Designing a nanobody against fluorescence recovery protein

The target is fluorescence recovery protein from Cyanophyceae: MATTQTDGQWSNEERRIAESALKKAYRKETEALIANIRENAANVTQLEDVWQLHDFLSAKRHDIDGKYDDREDFLMFTLSKLIKTGLLDKSDLQGLAADKRAKVTVLTRM

The starting nanobody, numbered sequentially rather than by an antibody scheme: DVQLQESGGGLVQAGGSLRLSCAASGSISRFYVLGWWRQAPGKEREFVARIYSNGEKDLADSVKGRFTISIDSAENTLALQMNRLKPEDTAVYYCFAGGFTAYWGQGTQVTVSS

Structure prediction before any mutation:
Amino acid sequence: MATTQTDGQWSNEERRIAESALKKAYRKETEALIANIRENAANVTQLEDVWQLHDFLSAKRHDIDGKYDDREDFLMFTLSKLIKTGLLDKSDLQGLAADKRAKVTVLTRM
Amino acid sequence: DVQLQESGGGLVQAGGSLRLSCAASGSISRFYVLGWWRQAPGKEREFVARIYSNGEKDLADSVKGRFTISIDSAENTLALQMNRLKPEDTAVYYCFAGGFTAYWGQGTQVTVSS
């Protein structure tokens, strides 16, 4: 087991791993969302369908605006939320110190 | 509220195949992340495969080349084709729909005998 001596600190390599994971999750979510929106828009036939799409986009903008916080104080929470909602996997965190991986795992259960 | 129901689990010999299906109470097109997780006795639930609405797929390293995830739009189902099964694939398999609010199925048992 590799031991990091700085509690709560992110090494340069750990920051790079976290940044890579966030960029990957963000790309996959945004590409999937765009594809979903194009399909739903193509199937609009009634005004009600337009308002349903608007409501979905409004909710989704709020979700995304708060989800990809890369500030060090929030990184473990951000990673745990992405895992919890199916946008990352614990294997994407290979290379983080064991204590950080354990904390993220605990947070996915909360 | 969304309900997910898995089917297709069972007992199979090592080297065999199974196909799991997951039906949703509403259209699965409303979700842009769908997938499968599994949990063996005494272990944590682990990722197996997911598919995004743009068609992109992720598979866990342990199942790459053996498992295939797909959506059947005509049947409104998510499927997991599992080939060359190993005893270590024995677990309860859960259907997942997410990206925003996460929904889980009840699970279906897969048992692989040596």

All structures and binding outcomes here are computed estimates, and none has been measured.

What happens when the nanobody takes Y32→F in CDR1 + F100→M in CDR3? Prediction: the stability of the complex is essentially unchanged. Without its hydroxyl, residue 32 loses hydrogen bonds to target E29 and K60 but still lies against target A32, L33 and N36. Methionine keeps target D63 and trades A59 for K60. The starting design remains the running best.

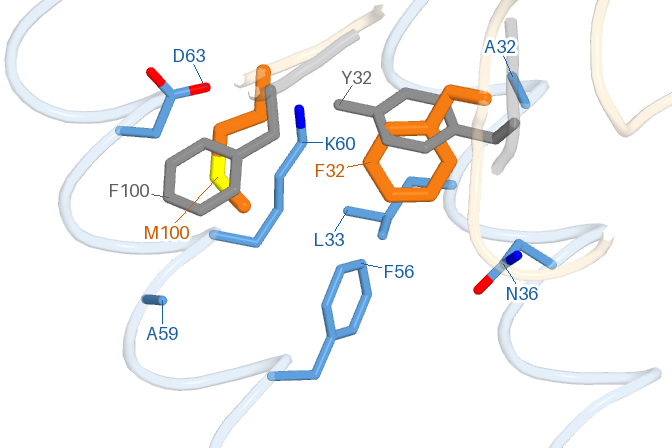
Y32→F + F100→M near target A32, L33, K60 and D63, with old side chains gray, new ones orange and target residues blue. In every panel, a dashed line is a polar contact in that particular model; the text follows the consensus of the predictions, so the two can differ.

How does R50→L in CDR2 + G99→S in CDR3 fare? Prediction: the pair greatly destabilizes the complex, and no reliable binding arrangement emerges. R50 had hydrogen-bonded to the backbone of target G86 and L88, which a leucine side chain cannot do. The G99 backbone had bonded to target K60, K67 and T85. Either substitution could be responsible.

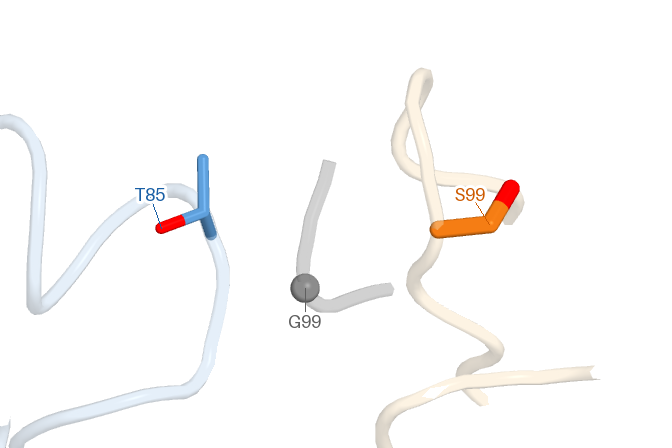
G99→S beside target T85, with the mutant overlaid on the earlier pose.

What about R30→S in CDR1 + G99→A? Prediction: the complex is again strongly destabilized, with no dependable pose. R30 only grazed target N36, while G99 made three backbone links. An added methyl group might disturb those, but this mutant cannot separate the two effects.

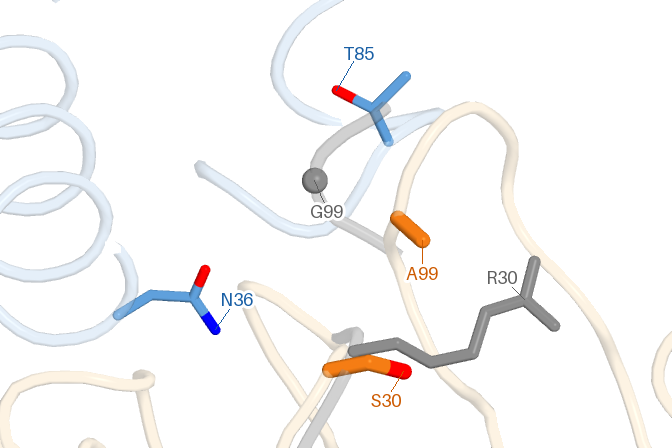
R30→S + G99→A near target N36 and T85, overlaid on the earlier pose.

Can CDR3 accommodate F100→Y + A102→M? Prediction: destabilization is severe, and the nanobody finds no convincing placement. F100 had rested on target A59 and D63, and A102 had brushed target K84. Both side chains grow, so crowding is possible, as is a cost for burying the new hydroxyl.

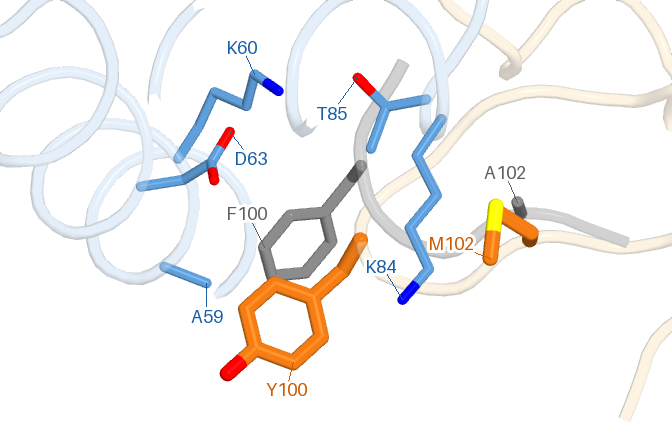
F100→Y + A102→M near target A59, D63 and K84, overlaid on the earlier pose.

What follows from N54→S in CDR2 + G98→Y + G99→A? Prediction: this mutant stabilizes the complex and becomes the running best. Where glycine hardly reached target T85, Y98 packs against T85 and L87 and hydrogen-bonds to target K67. A99 retains only the backbone bond to target K60, and S54 keeps target E31 but releases A32. Binder F100 also gains target F56 and K60. The tyrosine plausibly fills unused space, though the credit is shared. Alanine at 99 is evidently acceptable in this setting.

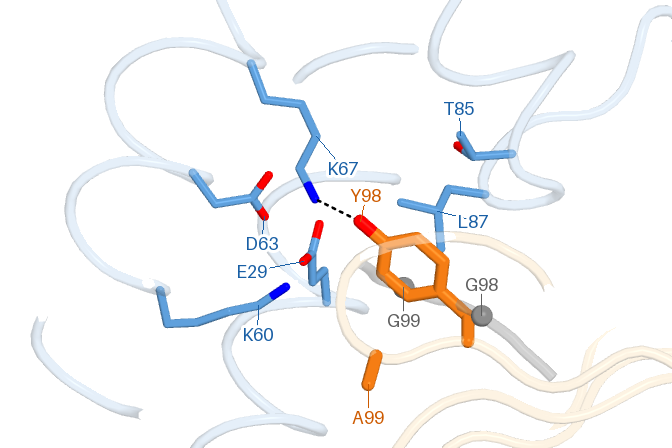
G98→Y + G99→A near target K60, K67, T85 and L87, with the old binder overlaid on the new pose.

Where does Y32→P + Y98→W lead? Prediction: it sharply destabilizes the complex, leaving no trustworthy pose. Proline constrains the CDR1 backbone and removes a ring that spanned target E29 to N36 and K60. Tryptophan is bulkier than tyrosine and lacks the hydroxyl available for bonding to target K67. Both are plausible causes.

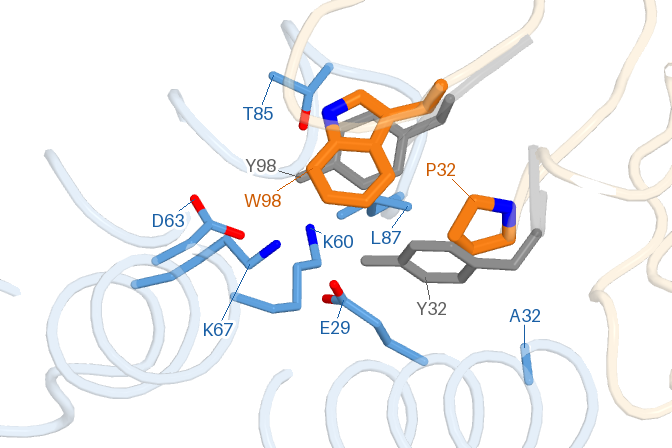
Y32→P + Y98→W near target E29, A32, K67 and T85, overlaid on the earlier pose.

And Y32→L + V33→I, side by side in CDR1? Prediction: together they stabilize the complex, and both pass into the running best. Leucine gives up the tyrosine's hydrogen bonds but stays against target A32, N36 and K60. Isoleucine, one carbon larger than valine, touches target G86 as well as L87. Binder Y98 picks up a bond to target E29. Nonpolar fit may matter more at 32 than a hydroxyl does.

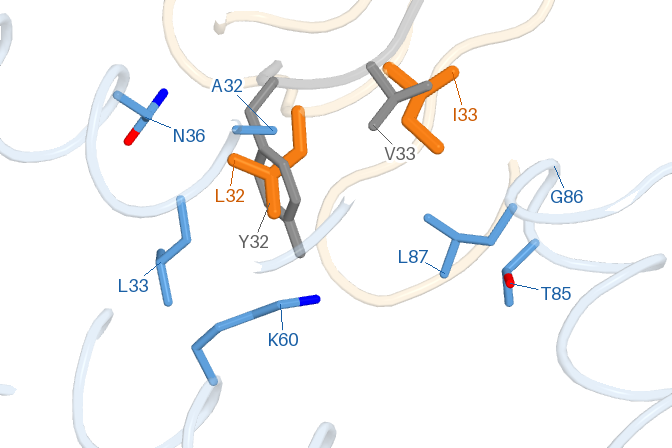
Y32→L + V33→I against target A32, N36, K60, G86 and L87.

What does I33→N + Y98→S do? Prediction: the complex is heavily destabilized, and no credible pose is found. Asparagine puts a polar amide where isoleucine covered target G86 and L87. Serine is probably too short to replace tyrosine's bonds to target E29, K60 and K67 or its packing on T85.

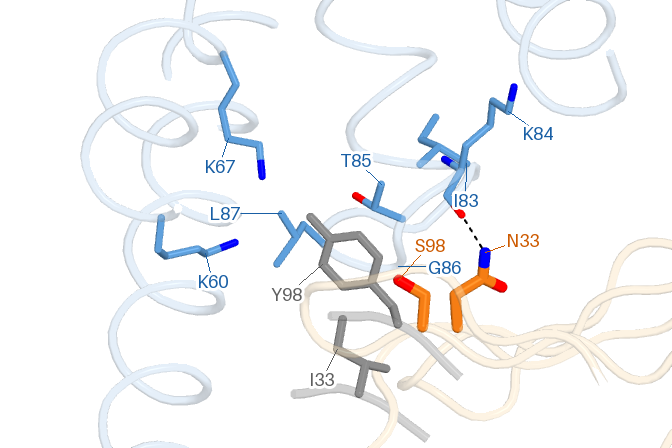
I33→N + Y98→S near target K60, K67, T85, G86 and L87.

Suppose the substitutions are L32→Y + R50→S? Prediction: they destabilize the complex by a wide margin. Tyrosine packs on target E29 and A32 but misses N36 and K60. Serine makes no lasting contact, so the bond to the target G86 backbone disappears, and binder S53 also loses its bond to target A32. Since tyrosine served at 32 in earlier designs, the missing arginine is the likelier cause.

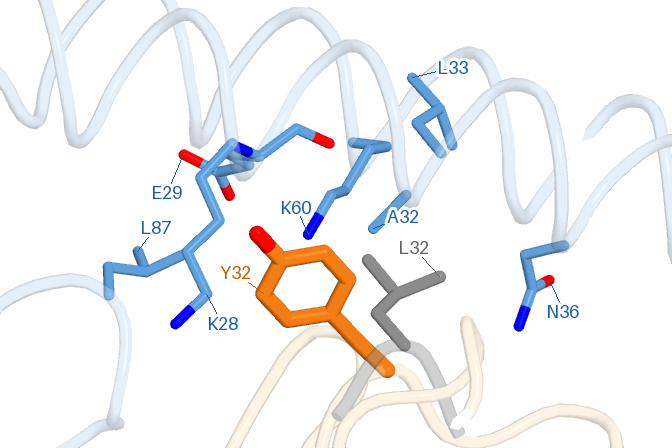
L32→Y near target E29, A32, N36 and K60.

How about L32→F + Y98→A + F100→M? Prediction: this combination destabilizes the complex. F32 keeps only target K60. Alanine forfeits all three hydrogen bonds of Y98 and scarcely meets target T85, whereas M100 preserves the packing on target F56, A59 and K60 and adds D63. F32 and M100 were tolerated together earlier, which casts suspicion on the loss of Y98.

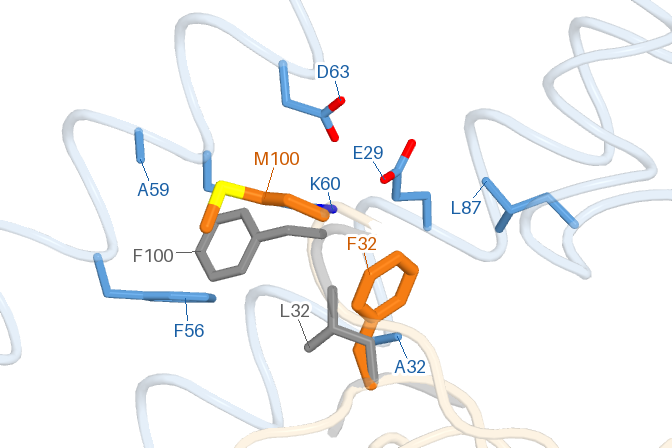
L32→F + F100→M near target A32, F56, A59, K60 and D63.

What comes of L32→D + D58→W + A99→L? Prediction: a large destabilization of the complex. D32 forms a salt bridge with target K60 and a hydrogen bond to N36, but sits near the like charge of target E29. In CDR2, tryptophan abolishes the salt bridge to target K28 and makes only glancing contact. L99 loses the backbone bond to target K60. The new polar contacts apparently cannot cover these costs.

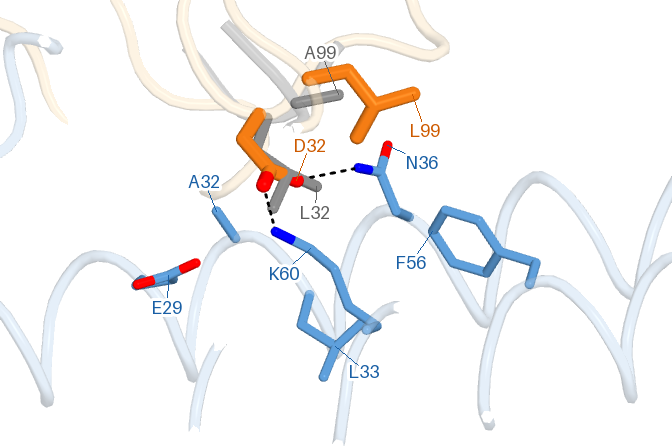
L32→D + A99→L near target E29, N36, F56 and K60.

What is the effect of I33→V + S54→M + F100→W? Prediction: the complex is markedly destabilized. Valine hardly reaches target G86 and L87. Tryptophan holds target F56 but loses A59 and K60, perhaps being too large to settle there. Methionine adds target K28 and A32 to the contact with E31, while binder Y52 loses A32, so extra contacts at one position need not help the whole.

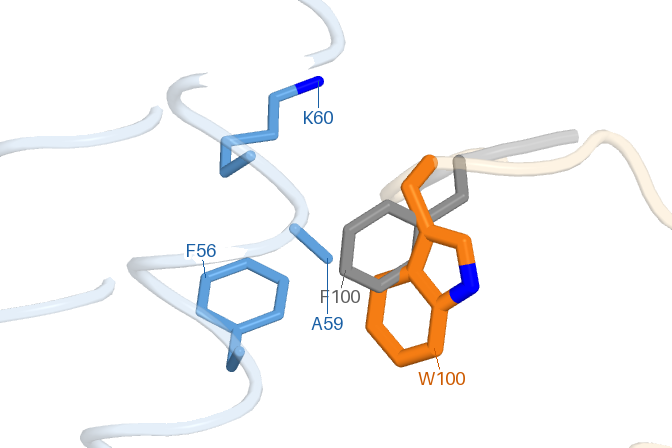
F100→W beside target F56, A59 and K60.

Does CDR2 accept R50→Y + S54→Y? Prediction: the two greatly destabilize the complex, and no pose can be assigned with confidence. The arginine that bonded to the target G86 backbone is gone, and a large ring replaces the small serine beside target E31. Lost bonding, crowding or both may be at work.

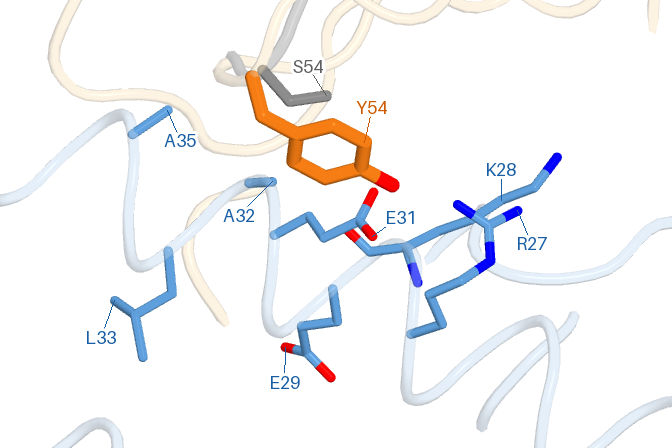
S54→Y near target K28, E31 and A32, overlaid on the earlier pose.

What should we expect of Y52→F in CDR2 + F100→L? Prediction: the mutant stabilizes the complex and takes over as the running best. F52 lies on target K28 and A32 just as tyrosine did, and L100 covers the same target F56, A59 and K60. Binder Y98 even loses its bond to target E29. The contacts do not explain the gain.

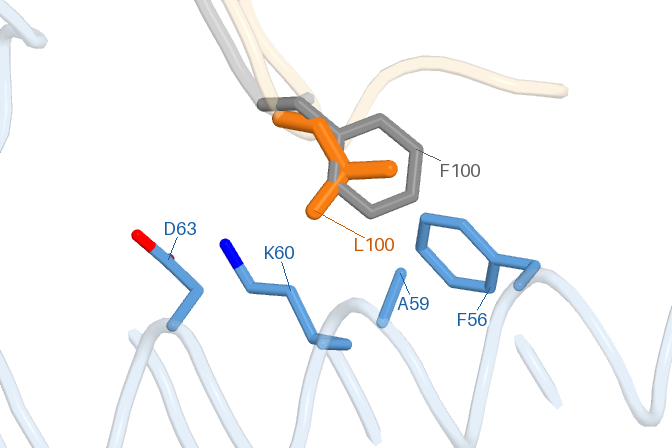
F100→L against target F56, A59 and K60.

Now consider R50→D + F96→L + L100→Y: what results? Prediction: the complex is severely destabilized, with no reliable pose. Aspartate removes the like-charge pairing of R50 with target K28, but is poorly suited to donating a hydrogen bond to the target G86 backbone. CDR3 also loses the F96 ring from target T85 and G86, and again carries tyrosine at 100. No single cause can be picked out.

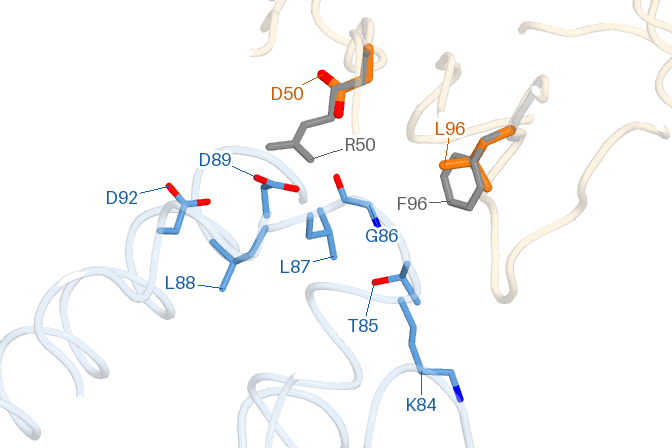
R50→D + F96→L near target T85, G86 and D89, overlaid on the earlier pose.

What if isoleucine enters three times, as F31→I + F96→I + A99→I? Prediction: this strongly destabilizes the complex. The nanobody shifts position. F31 had only skimmed target N36, but F96 had packed on target T85 and G86, and neither replacement holds a steady contact. I99 loses the backbone bond to target K60, suggesting, as L99 did, little room for bulk there.

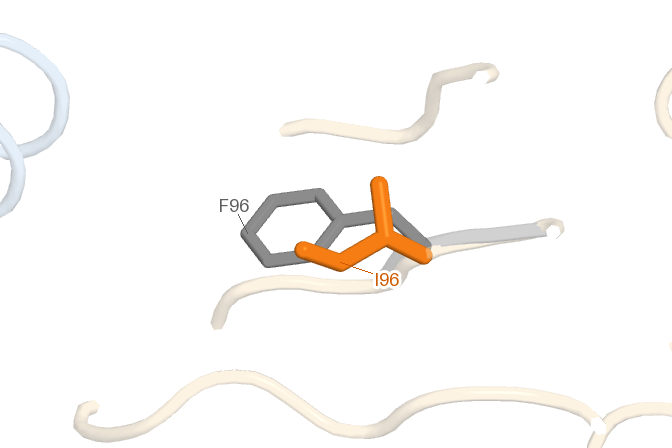
F96→I, with the old binder overlaid on the new pose and no target residue close enough to draw.

How does CDR1 respond to F31→T + L32→A? Prediction: the complex is destabilized. T31 makes a backbone hydrogen bond to target N36, and binder S29 moves its bonding from target N36 to N40. But alanine only brushes target A32 and N36, where leucine had packed on those and on L33 and K60. The new bonds seem not to repay the lost packing.

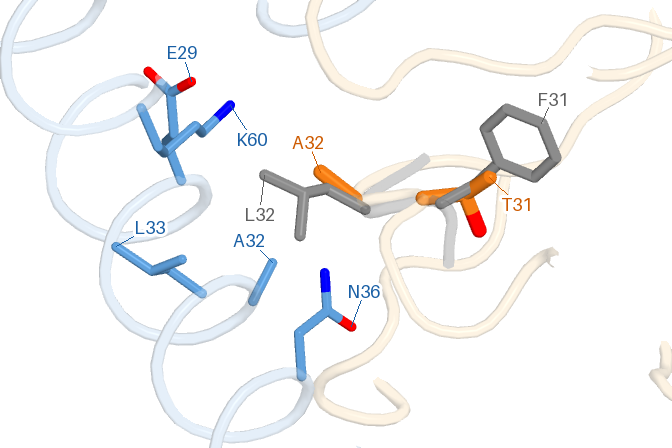
F31→T + L32→A near target A32, L33, N36 and K60.

What do F96→L + Y98→E bring? Prediction: they destabilize the complex substantially. Leucine fails to hold target T85 and G86, and binder I33 and W37 also lose G86. Glutamate still touches target T85 but reproduces none of tyrosine's bonds to target K60, D63 and K67, although its charge would seem to suit the lysines.

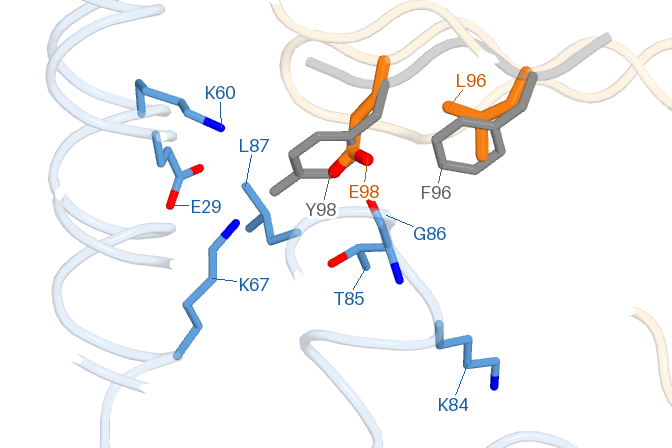
F96→L + Y98→E near target K60, K67, T85 and G86.

The overall best carries Y32→L + V33→I + Y52→F + N54→S + G98→Y + G99→A + F100→L. It is predicted, with a confidently modelled interface, to form a far more stable complex than the starting design: DVQLQESGGGLVQAGGSLRLSCAASGSISRFLILGWWRQAPGKEREFVARIFSSGEKDLADSVKGRFTISIDSAENTLALQMNRLKPEDTAVYYCFAYALTAYWGQGTQVTVSS

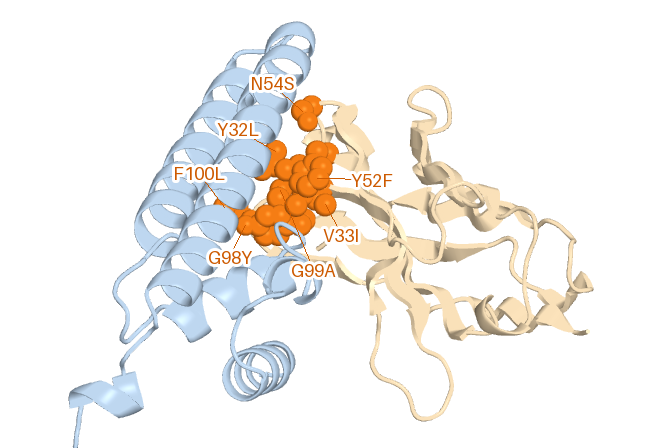
The final complex, with the target pale blue, the binder pale orange and side chains that differ from the start as orange spheres.

What, then, does this target want? The predictions favor medium-sized nonpolar side chains on its helices: binder L32 against target A32, L33, N36 and K60, and binder L100 against target F56, A59 and K60. Between the helical surface and the loop, they favor tyrosine at 98, packing on target T85 and bonding to K60, D63 and K67, next to a small residue at 99. Around target G86 they favor binder I33, the F96 ring and the backbone-bonding R50. Binder F52 covers target K28 and A32 with a small S54 nearby, while acidic binder residues 44, 56 and 58 pair with target R109, R27 and K28.

The predictions disfavor replacing binder R50, F96 or Y98, and placing proline, aspartate or alanine at 32, asparagine at 33, bulk at 54 or 99, or tyrosine or tryptophan at 100. Every substitution was tried in company, so these preferences are inferences from combinations.